# Tuning a nanobody against ThiS

The target is the bacterial thiamine biosynthesis protein ThiS: MKILLNGVEKSFDFDSITIKDLTTLISIDRETIVAELNGEIVASEEFGNVTIKDGDKLELIRFVGGG

The binder is a nanobody (VHH) that starts as: EVQLLESGGGLVQAGDSLRLSCAASGRDFYLLSVGWFRQAPGKEREFVAAISGIGGRTYYADSVKGRFTISRDNAKNTVYLQMNSLKPEDTAIYYCAARVSLGPDTRRRPDGYDYWGQGTQVTVSS

Computed backbone of the complex, before any changes:
Amino acid sequence: MKILLNGVEKSFDFDSITIKDLTTLISIDRETIVAELNGEIVASEEFGNVTIKDGDKLELIRFVGGG
Amino acid sequence: EVQLLESGGGLVQAGDSLRLSCAASGRDFYLLSVGWFRQAPGKEREFVAAISGIGGRTYYADSVKGRFTISRDNAKNTVYLQMNSLKPEDTAIYYCAARVSLGPDTRRRPDGYDYWGQGTQVTVSS
């Protein structure tokens, strides 16, 4: 699978993966990010239900408290 | 971290079958790609087979294609290598290895793997 992850092409050993499993794979705390898949916002509680496929554009945006 | 333990090796005659097991400890095994490599005396480790964590896609070295089958059981955190029609040239120490599936496709190369077992001996007599 190849996707655009935060604007950079990334390759993975599989053909599809949920957003939840992707965040586990790359060791990102799901509670600290907002996901946008192909222009649509995905809430963290839906990460286990939404699948990323070859060619998708995924933006993971870490939110930081004021400052 | 992931720890890997191979089992099922032994001494067999040419034409026999063996099944190797690679038991993994640690969480998130279902996300790891697992490969089997082998090393004969005086040779470098060579790729044998690999299976992806998600989707279960399999890859084989040309020398074993059609004779060996790799599979996984995620409920048991175990990968298997079924070796049929064994030949004396299959004699080697067999290692299982695991990789986190991000980056260049190095599934066929030992340096593409982050975790290694200690190996199990397979000896095939003529």

The site on ThiS runs from strand residues M1, S11 and F12, through a loop spanning D13 to I17, to helical residues D21, T24, L25 and I26. It mixes acidic side chains with hydrophobic ones. Numbering is sequential along each chain and follows no antibody scheme.

All structures and changes in binding here are computed, not measured. Each mutant is made from the best design so far and compared with it. Mutations are always in the nanobody.

## Across the three CDR loops

Y30N replaces an aromatic ring in CDR1 with a small amide. The starting design has no reliable placement on ThiS, so Y30 has no known partner. The mutant's engagement with the target likely fades. It is no more firmly placed, leaving no contacts to explain the result.

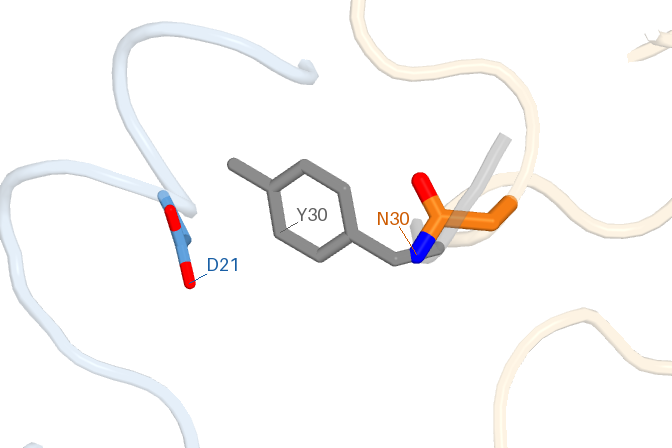
Y30N near target D21, with the old side chain in gray, the new one in orange and target residues in blue. Each close-up shows one of several predicted models, with close polar atoms joined by dashes; the discussion ignores those that don't recur across predictions.

G103L adds a branched side chain at a CDR3 glycine, whose contacts are likewise unknown. This mutant shows reduced predicted binding, and its position stays uncertain. Glycine allows backbone shapes that other residues resist, and the loop may need that freedom.

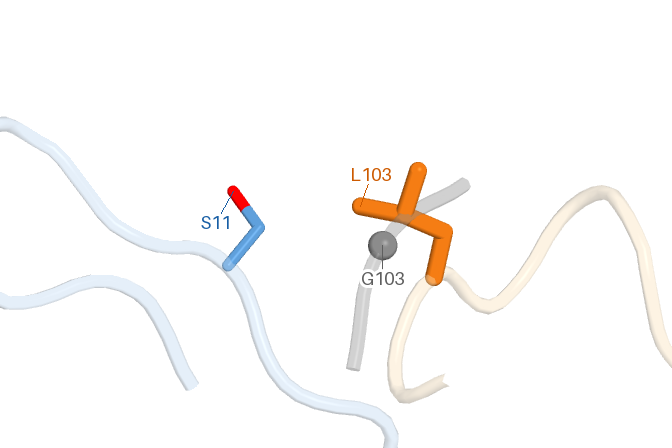
G103L near target S11, with the old binder laid onto the new pose.

R57Y trades a CDR2 arginine, also without an assigned partner, for tyrosine. The computed effect on binding is unfavorable. No dependable pose emerges, though giving up a positive charge could be costly at an acidic site.

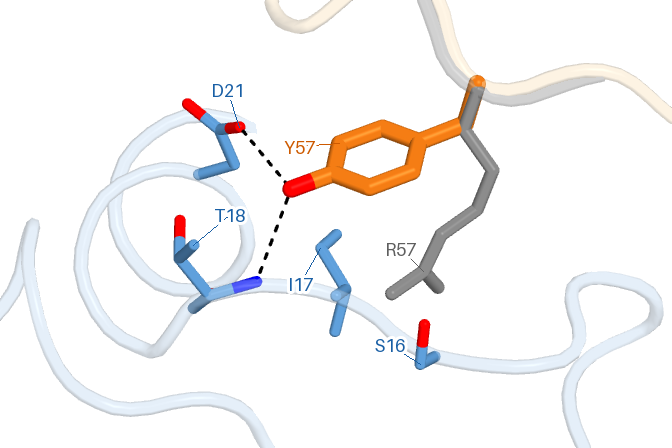
R57Y with target S16, I17, T18 and D21, the old binder laid onto the new pose.

G103F returns to the CDR3 glycine with an aromatic ring. What this does to predicted binding is reduce it. The placement is still unresolved, but leucine and phenylalanine faring alike suggests that bulk is unwelcome here.

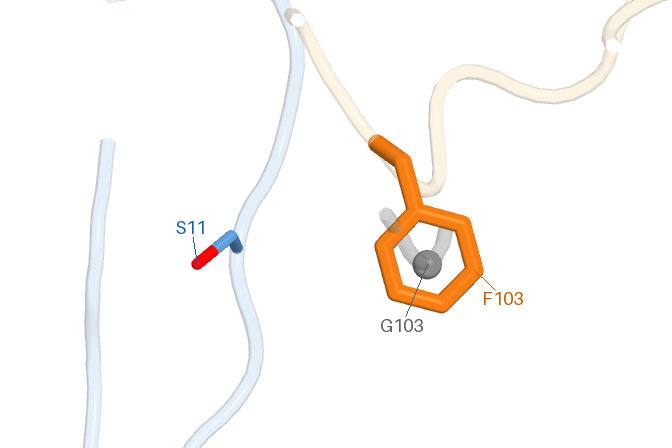
G103F near target S11.

S33K+S101H+R107K enlarges a serine in CDR1 and another in CDR3, and swaps a CDR3 arginine for lysine. None of the old residues has established contacts. For the modelled pairing with ThiS, the combination is unfavorable. The pose remains undefined, and no single mutation can be blamed. The starting design is still the best so far.

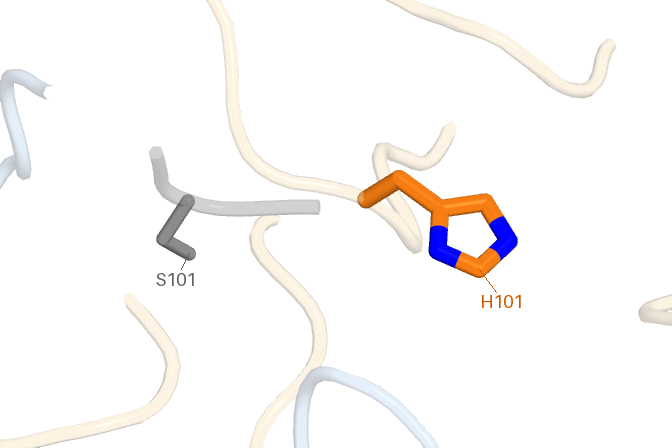
S101H, with the old binder laid onto the new pose and no target residue close enough to draw.

## CDR3 and the target's strand and loop

L102I moves the branch of a CDR3 side chain one carbon closer to the backbone. L102 has no assignable contacts. Built from the starting design, the mutant is predicted to be the stronger binder, and L102I is carried forward.

A credible pose now appears, with I102 resting against target F12 and L25. Isoleucine is as hydrophobic as leucine but favors an extended backbone, so it may steady the loop while fitting this nonpolar patch. Contacts elsewhere in the interface can now be read too.

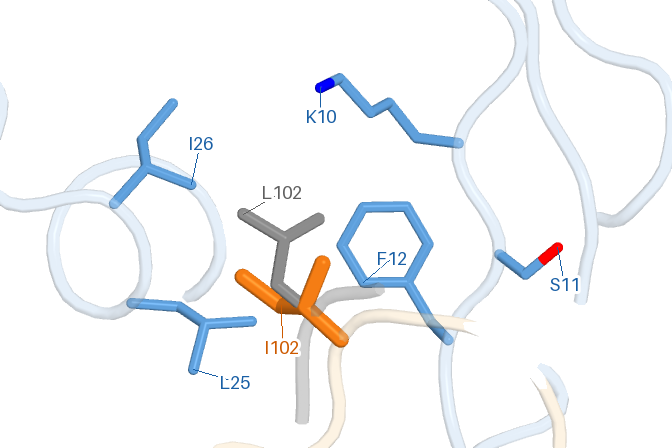
L102I with target K10, S11, F12, L25 and I26.

S101P alters the neighboring CDR3 serine, which lies against target D13 and F14 and makes a backbone-to-backbone hydrogen bond with D13. The mutant's engagement with ThiS likely weakens. The model can no longer place it with confidence. Proline restricts the backbone, and that restriction may not suit the loop with its present neighbors.

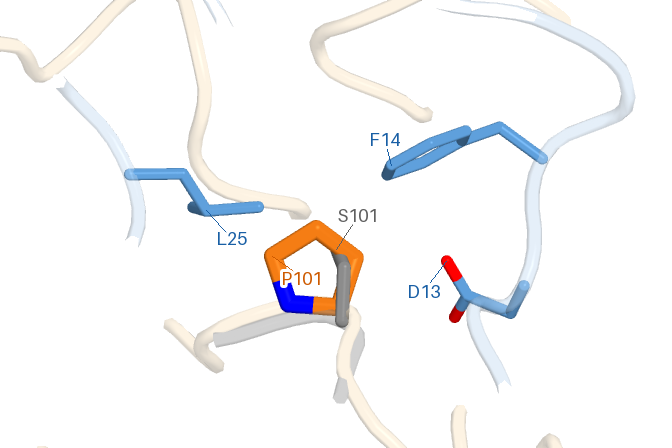
S101P with target D13, F14 and L25.

D28K+S33K+R107N changes residues at both the helix and the loop of ThiS. In CDR1, D28 touches target T24 and S33 hydrogen-bonds to target D13. In CDR3, R107 lies against D13, forms a salt bridge with it and hydrogen-bonds to its backbone. The mutant shows greatly reduced predicted binding and has no settled pose. Lysine may be too long for position 33 despite its complementary charge, but the mutations cannot be judged separately.

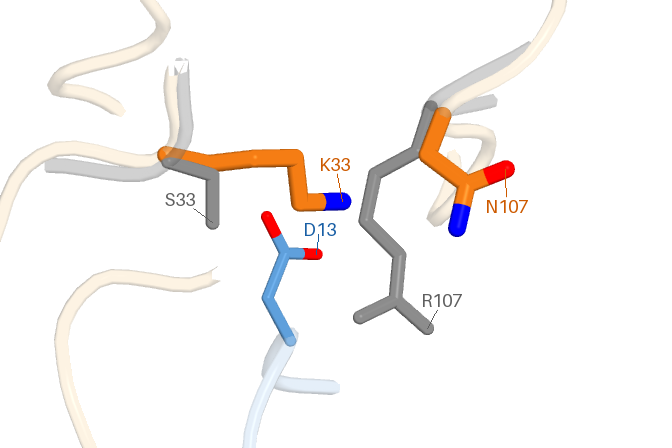
R107N and S33K near target D13, with the mutant laid onto the earlier design's pose.

P104N replaces a CDR3 proline that makes no consistent contact with ThiS. The computed effect on binding is strongly unfavorable, and the pose becomes unreliable. Direct contacts do not explain this. The proline probably shapes the loop so that its neighbors can reach the target.

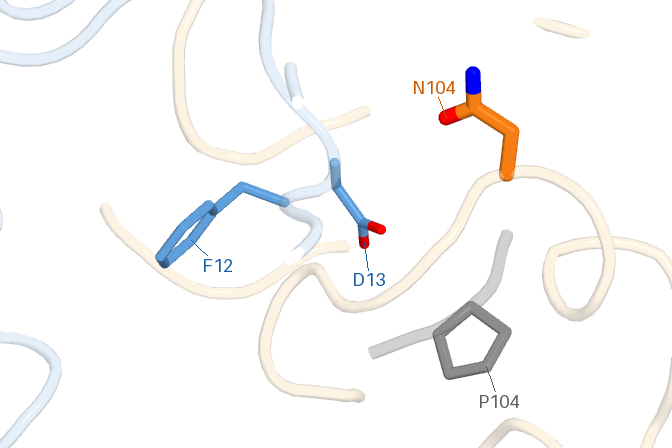
P104N near target F12 and D13, with the mutant laid onto the earlier design's pose.

## Where CDR1 and CDR3 meet the helix and loop

L31F+V100R+S101P is made on the L102I design. L31 in CDR1 sits against target D21, T24 and L25, while V100 in CDR3 only grazes L25. S101 has its backbone bond to D13 and its contacts with D13 and F14. Together the mutations improve predicted binding, and all three are carried forward.

F31 covers the same helical residues with a broader side chain, and R100 reaches far enough to hydrogen-bond to the backbone of target L25. P101 retains the serine's contacts and adds L25. The backbone bond can survive because proline still has a carbonyl to accept it. Meanwhile, binder D28 no longer packs against target T24, nor binder Y30 against target D21.

S101P alone was unfavorable, so either its companions outweigh its cost or they create a setting that suits it. The gain belongs to the set.

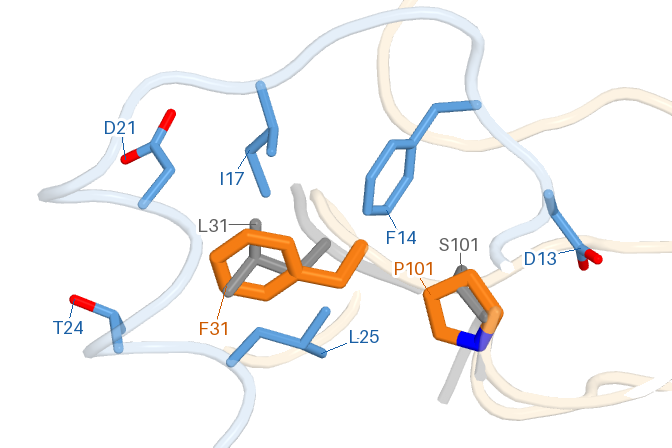
S101P and L31F with target D13, F14, I17, D21, T24 and L25.

R99S shortens a CDR3 arginine that forms a salt bridge with target D13. For the modelled interaction, this is highly unfavorable, and the nanobody loses its defined position. Serine has neither the charge nor the reach of arginine. Since this is the only mutation, the result points to the salt bridge as an anchor, though R99 may also support the loop.

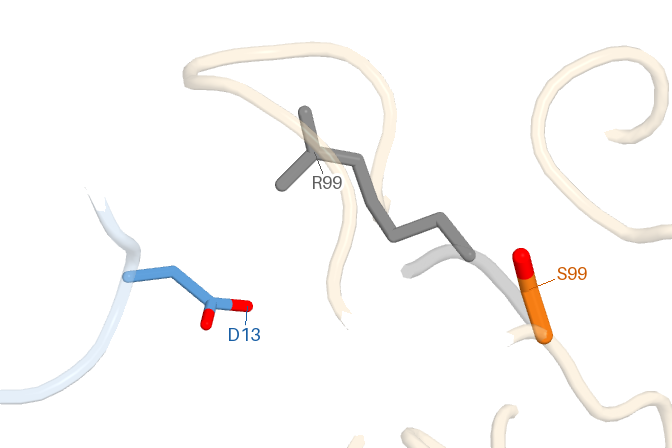
R99S near target D13.

R99S+P101M+I102P removes the same salt bridge and changes two more CDR3 residues. P101 bonds to the backbone of target D13 and touches D13, F14 and L25, while I102 contacts F12 and L25. Built from the best design so far, this is expected to be a much weaker binder. No trustworthy pose remains. R99S is damaging enough by itself that little can be learned about the other two mutations.

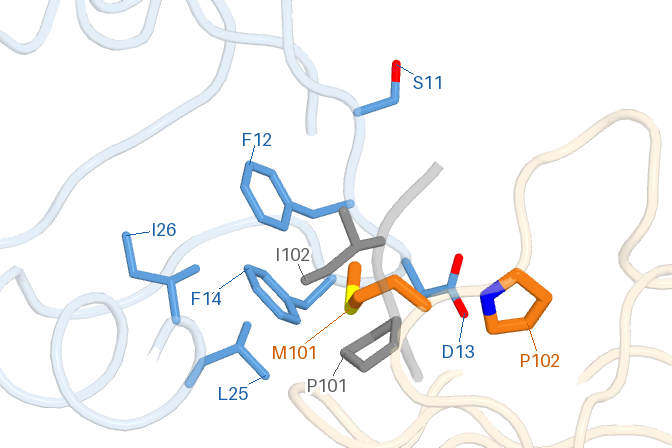
P101M and I102P with target S11, F12, D13, F14, L25 and I26, the mutant laid onto the earlier design's pose.

Y30F+F31L+R99Y removes the hydroxyl from Y30, which now hydrogen-bonds to target D21. It also restores leucine where F31 meets D21, T24 and L25, and replaces the arginine paired with D13. The mutant's engagement with ThiS likely falls sharply, and its placement is uncertain. Losing the charge at position 99 again could account for this, although the CDR1 mutations may contribute.

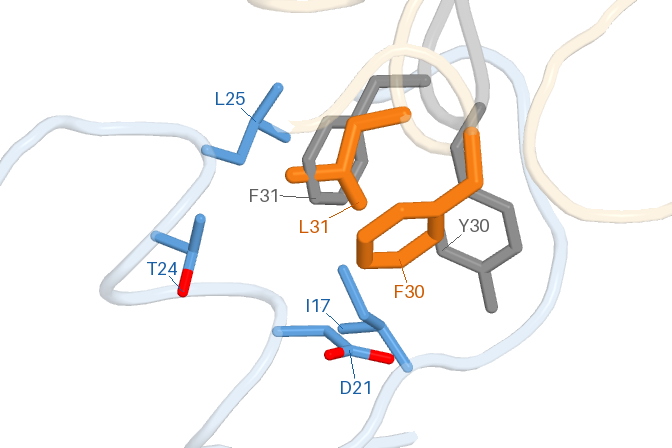
F31L and Y30F with target I17, D21, T24 and L25.

## Around target D13 and S11

S33D+S52T+G103R changes a residue in each CDR. S33 hydrogen-bonds to target D13, S52 in CDR2 bonds to the backbone of D13, and G103 pairs backbone to backbone with target S11. The mutant shows far poorer predicted binding, with no dependable pose. Aspartate at 33 would be expected to repel D13, and arginine at 103 may disturb the backbone pairing. Neither effect is isolated, nor is that of threonine's extra methyl group.

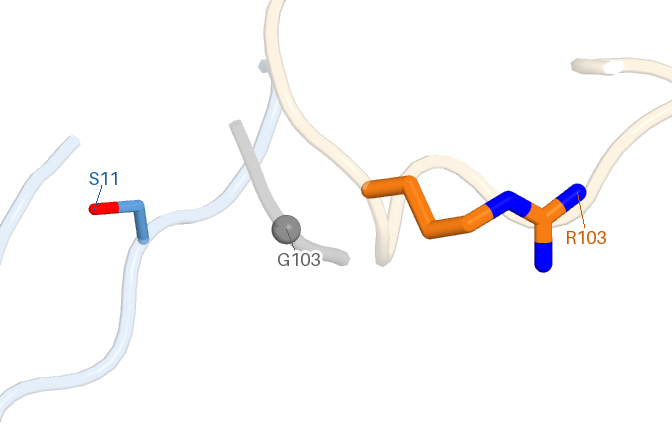
G103R near target S11.

S33N replaces the CDR1 hydroxyl that bonds to target D13 with a larger amide. The computed effect on binding is strongly unfavorable. N33 still hydrogen-bonds to D13, but binder R107 loses its packing against that residue and its bond to the D13 backbone.

Those losses need not be the cause. Every mutant with a larger residue at 33 has fared worse, which suggests that space around D13 is tight. Keeping a hydrogen bond does not guarantee keeping the fit.

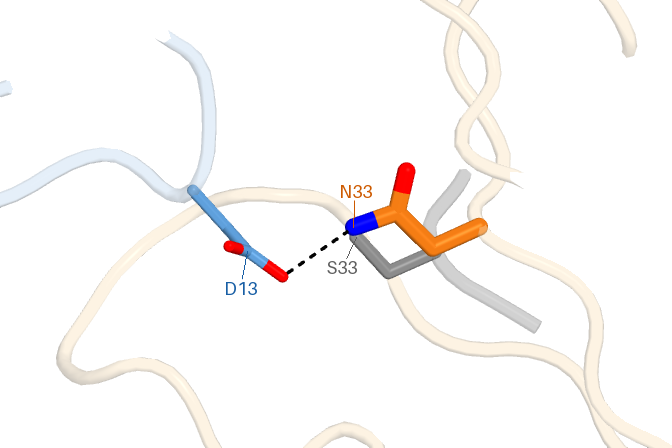
S33N near target D13.

R107I puts a hydrophobic side chain in place of the CDR3 arginine that packs against target D13, bonds to its backbone and forms a salt bridge with it. This improves predicted binding, and the mutation is kept.

I107 retains only the packing against D13. In CDR2, S52 gains contact with target F14 and Y59 forms a hydrogen bond to the D13 backbone, while I102 in CDR3 loses touch with target L25. With R99 already answering the charge on D13, a second arginine may be dispensable, and a shorter side chain may let CDR2 settle closer.

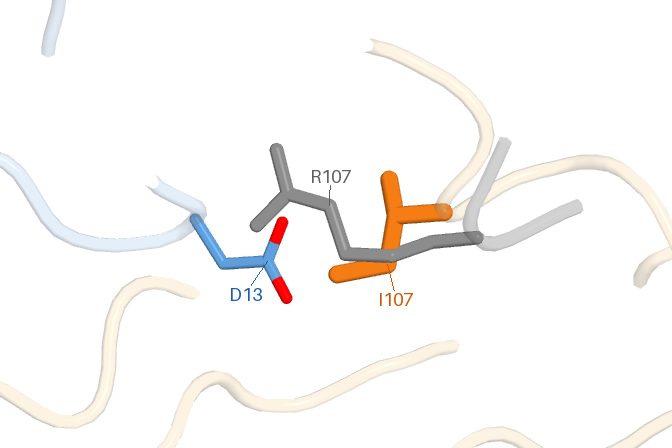
R107I near target D13.

## The assembled interface

The best design overall carries L31F+V100R+S101P+L102I+R107I: EVQLLESGGGLVQAGDSLRLSCAASGRDFYFLSVGWFRQAPGKEREFVAAISGIGGRTYYADSVKGRFTISRDNAKNTVYLQMNSLKPEDTAIYYCAARRPIGPDTIRRPDGYDYWGQGTQVTVSS

Its predicted binding is far better than that of the starting design, although the modelled interface is only moderately certain.

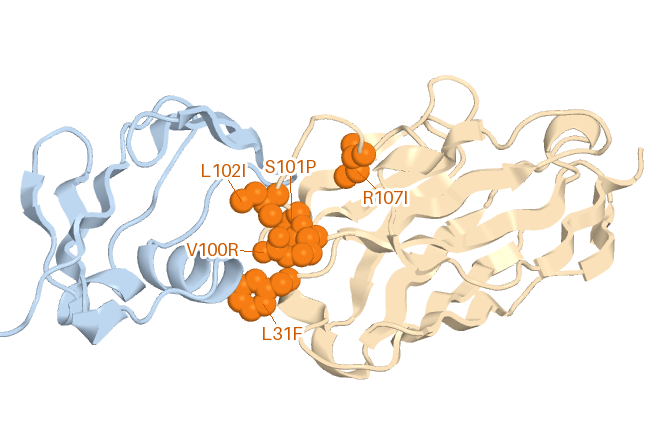
The whole complex, with ThiS in pale blue, the nanobody in pale orange and the side chains that differ from the start as orange spheres.

## What ThiS wants from a binder

The predictions favor an interface centered on target D13. The binder supplies a positive charge at R99, a small hydroxyl at S33, and hydrogen bonds to the target backbone from Y59 and P101. At position 107, isoleucine is preferred to another arginine.

Around that center, the models favor hydrophobic cover: I102 on target F12, P101 on F14 and L25, I54 on F14 and I17, and F31 on the helix. Polar contacts secure the edges, with Y30 bonding to target D21, R57 pairing with D15, R100 reaching the L25 backbone and G103 the S11 backbone. F31, R100 and P101 are supported only as a group, and I54 is untested.

The predictions argue against removing the charge at 99, enlarging S33, adding bulk at G103, or replacing Y30 or R57 with the residues tried here. They also favor keeping P104, which appears to matter through the shape of CDR3 despite having no steady contact with ThiS.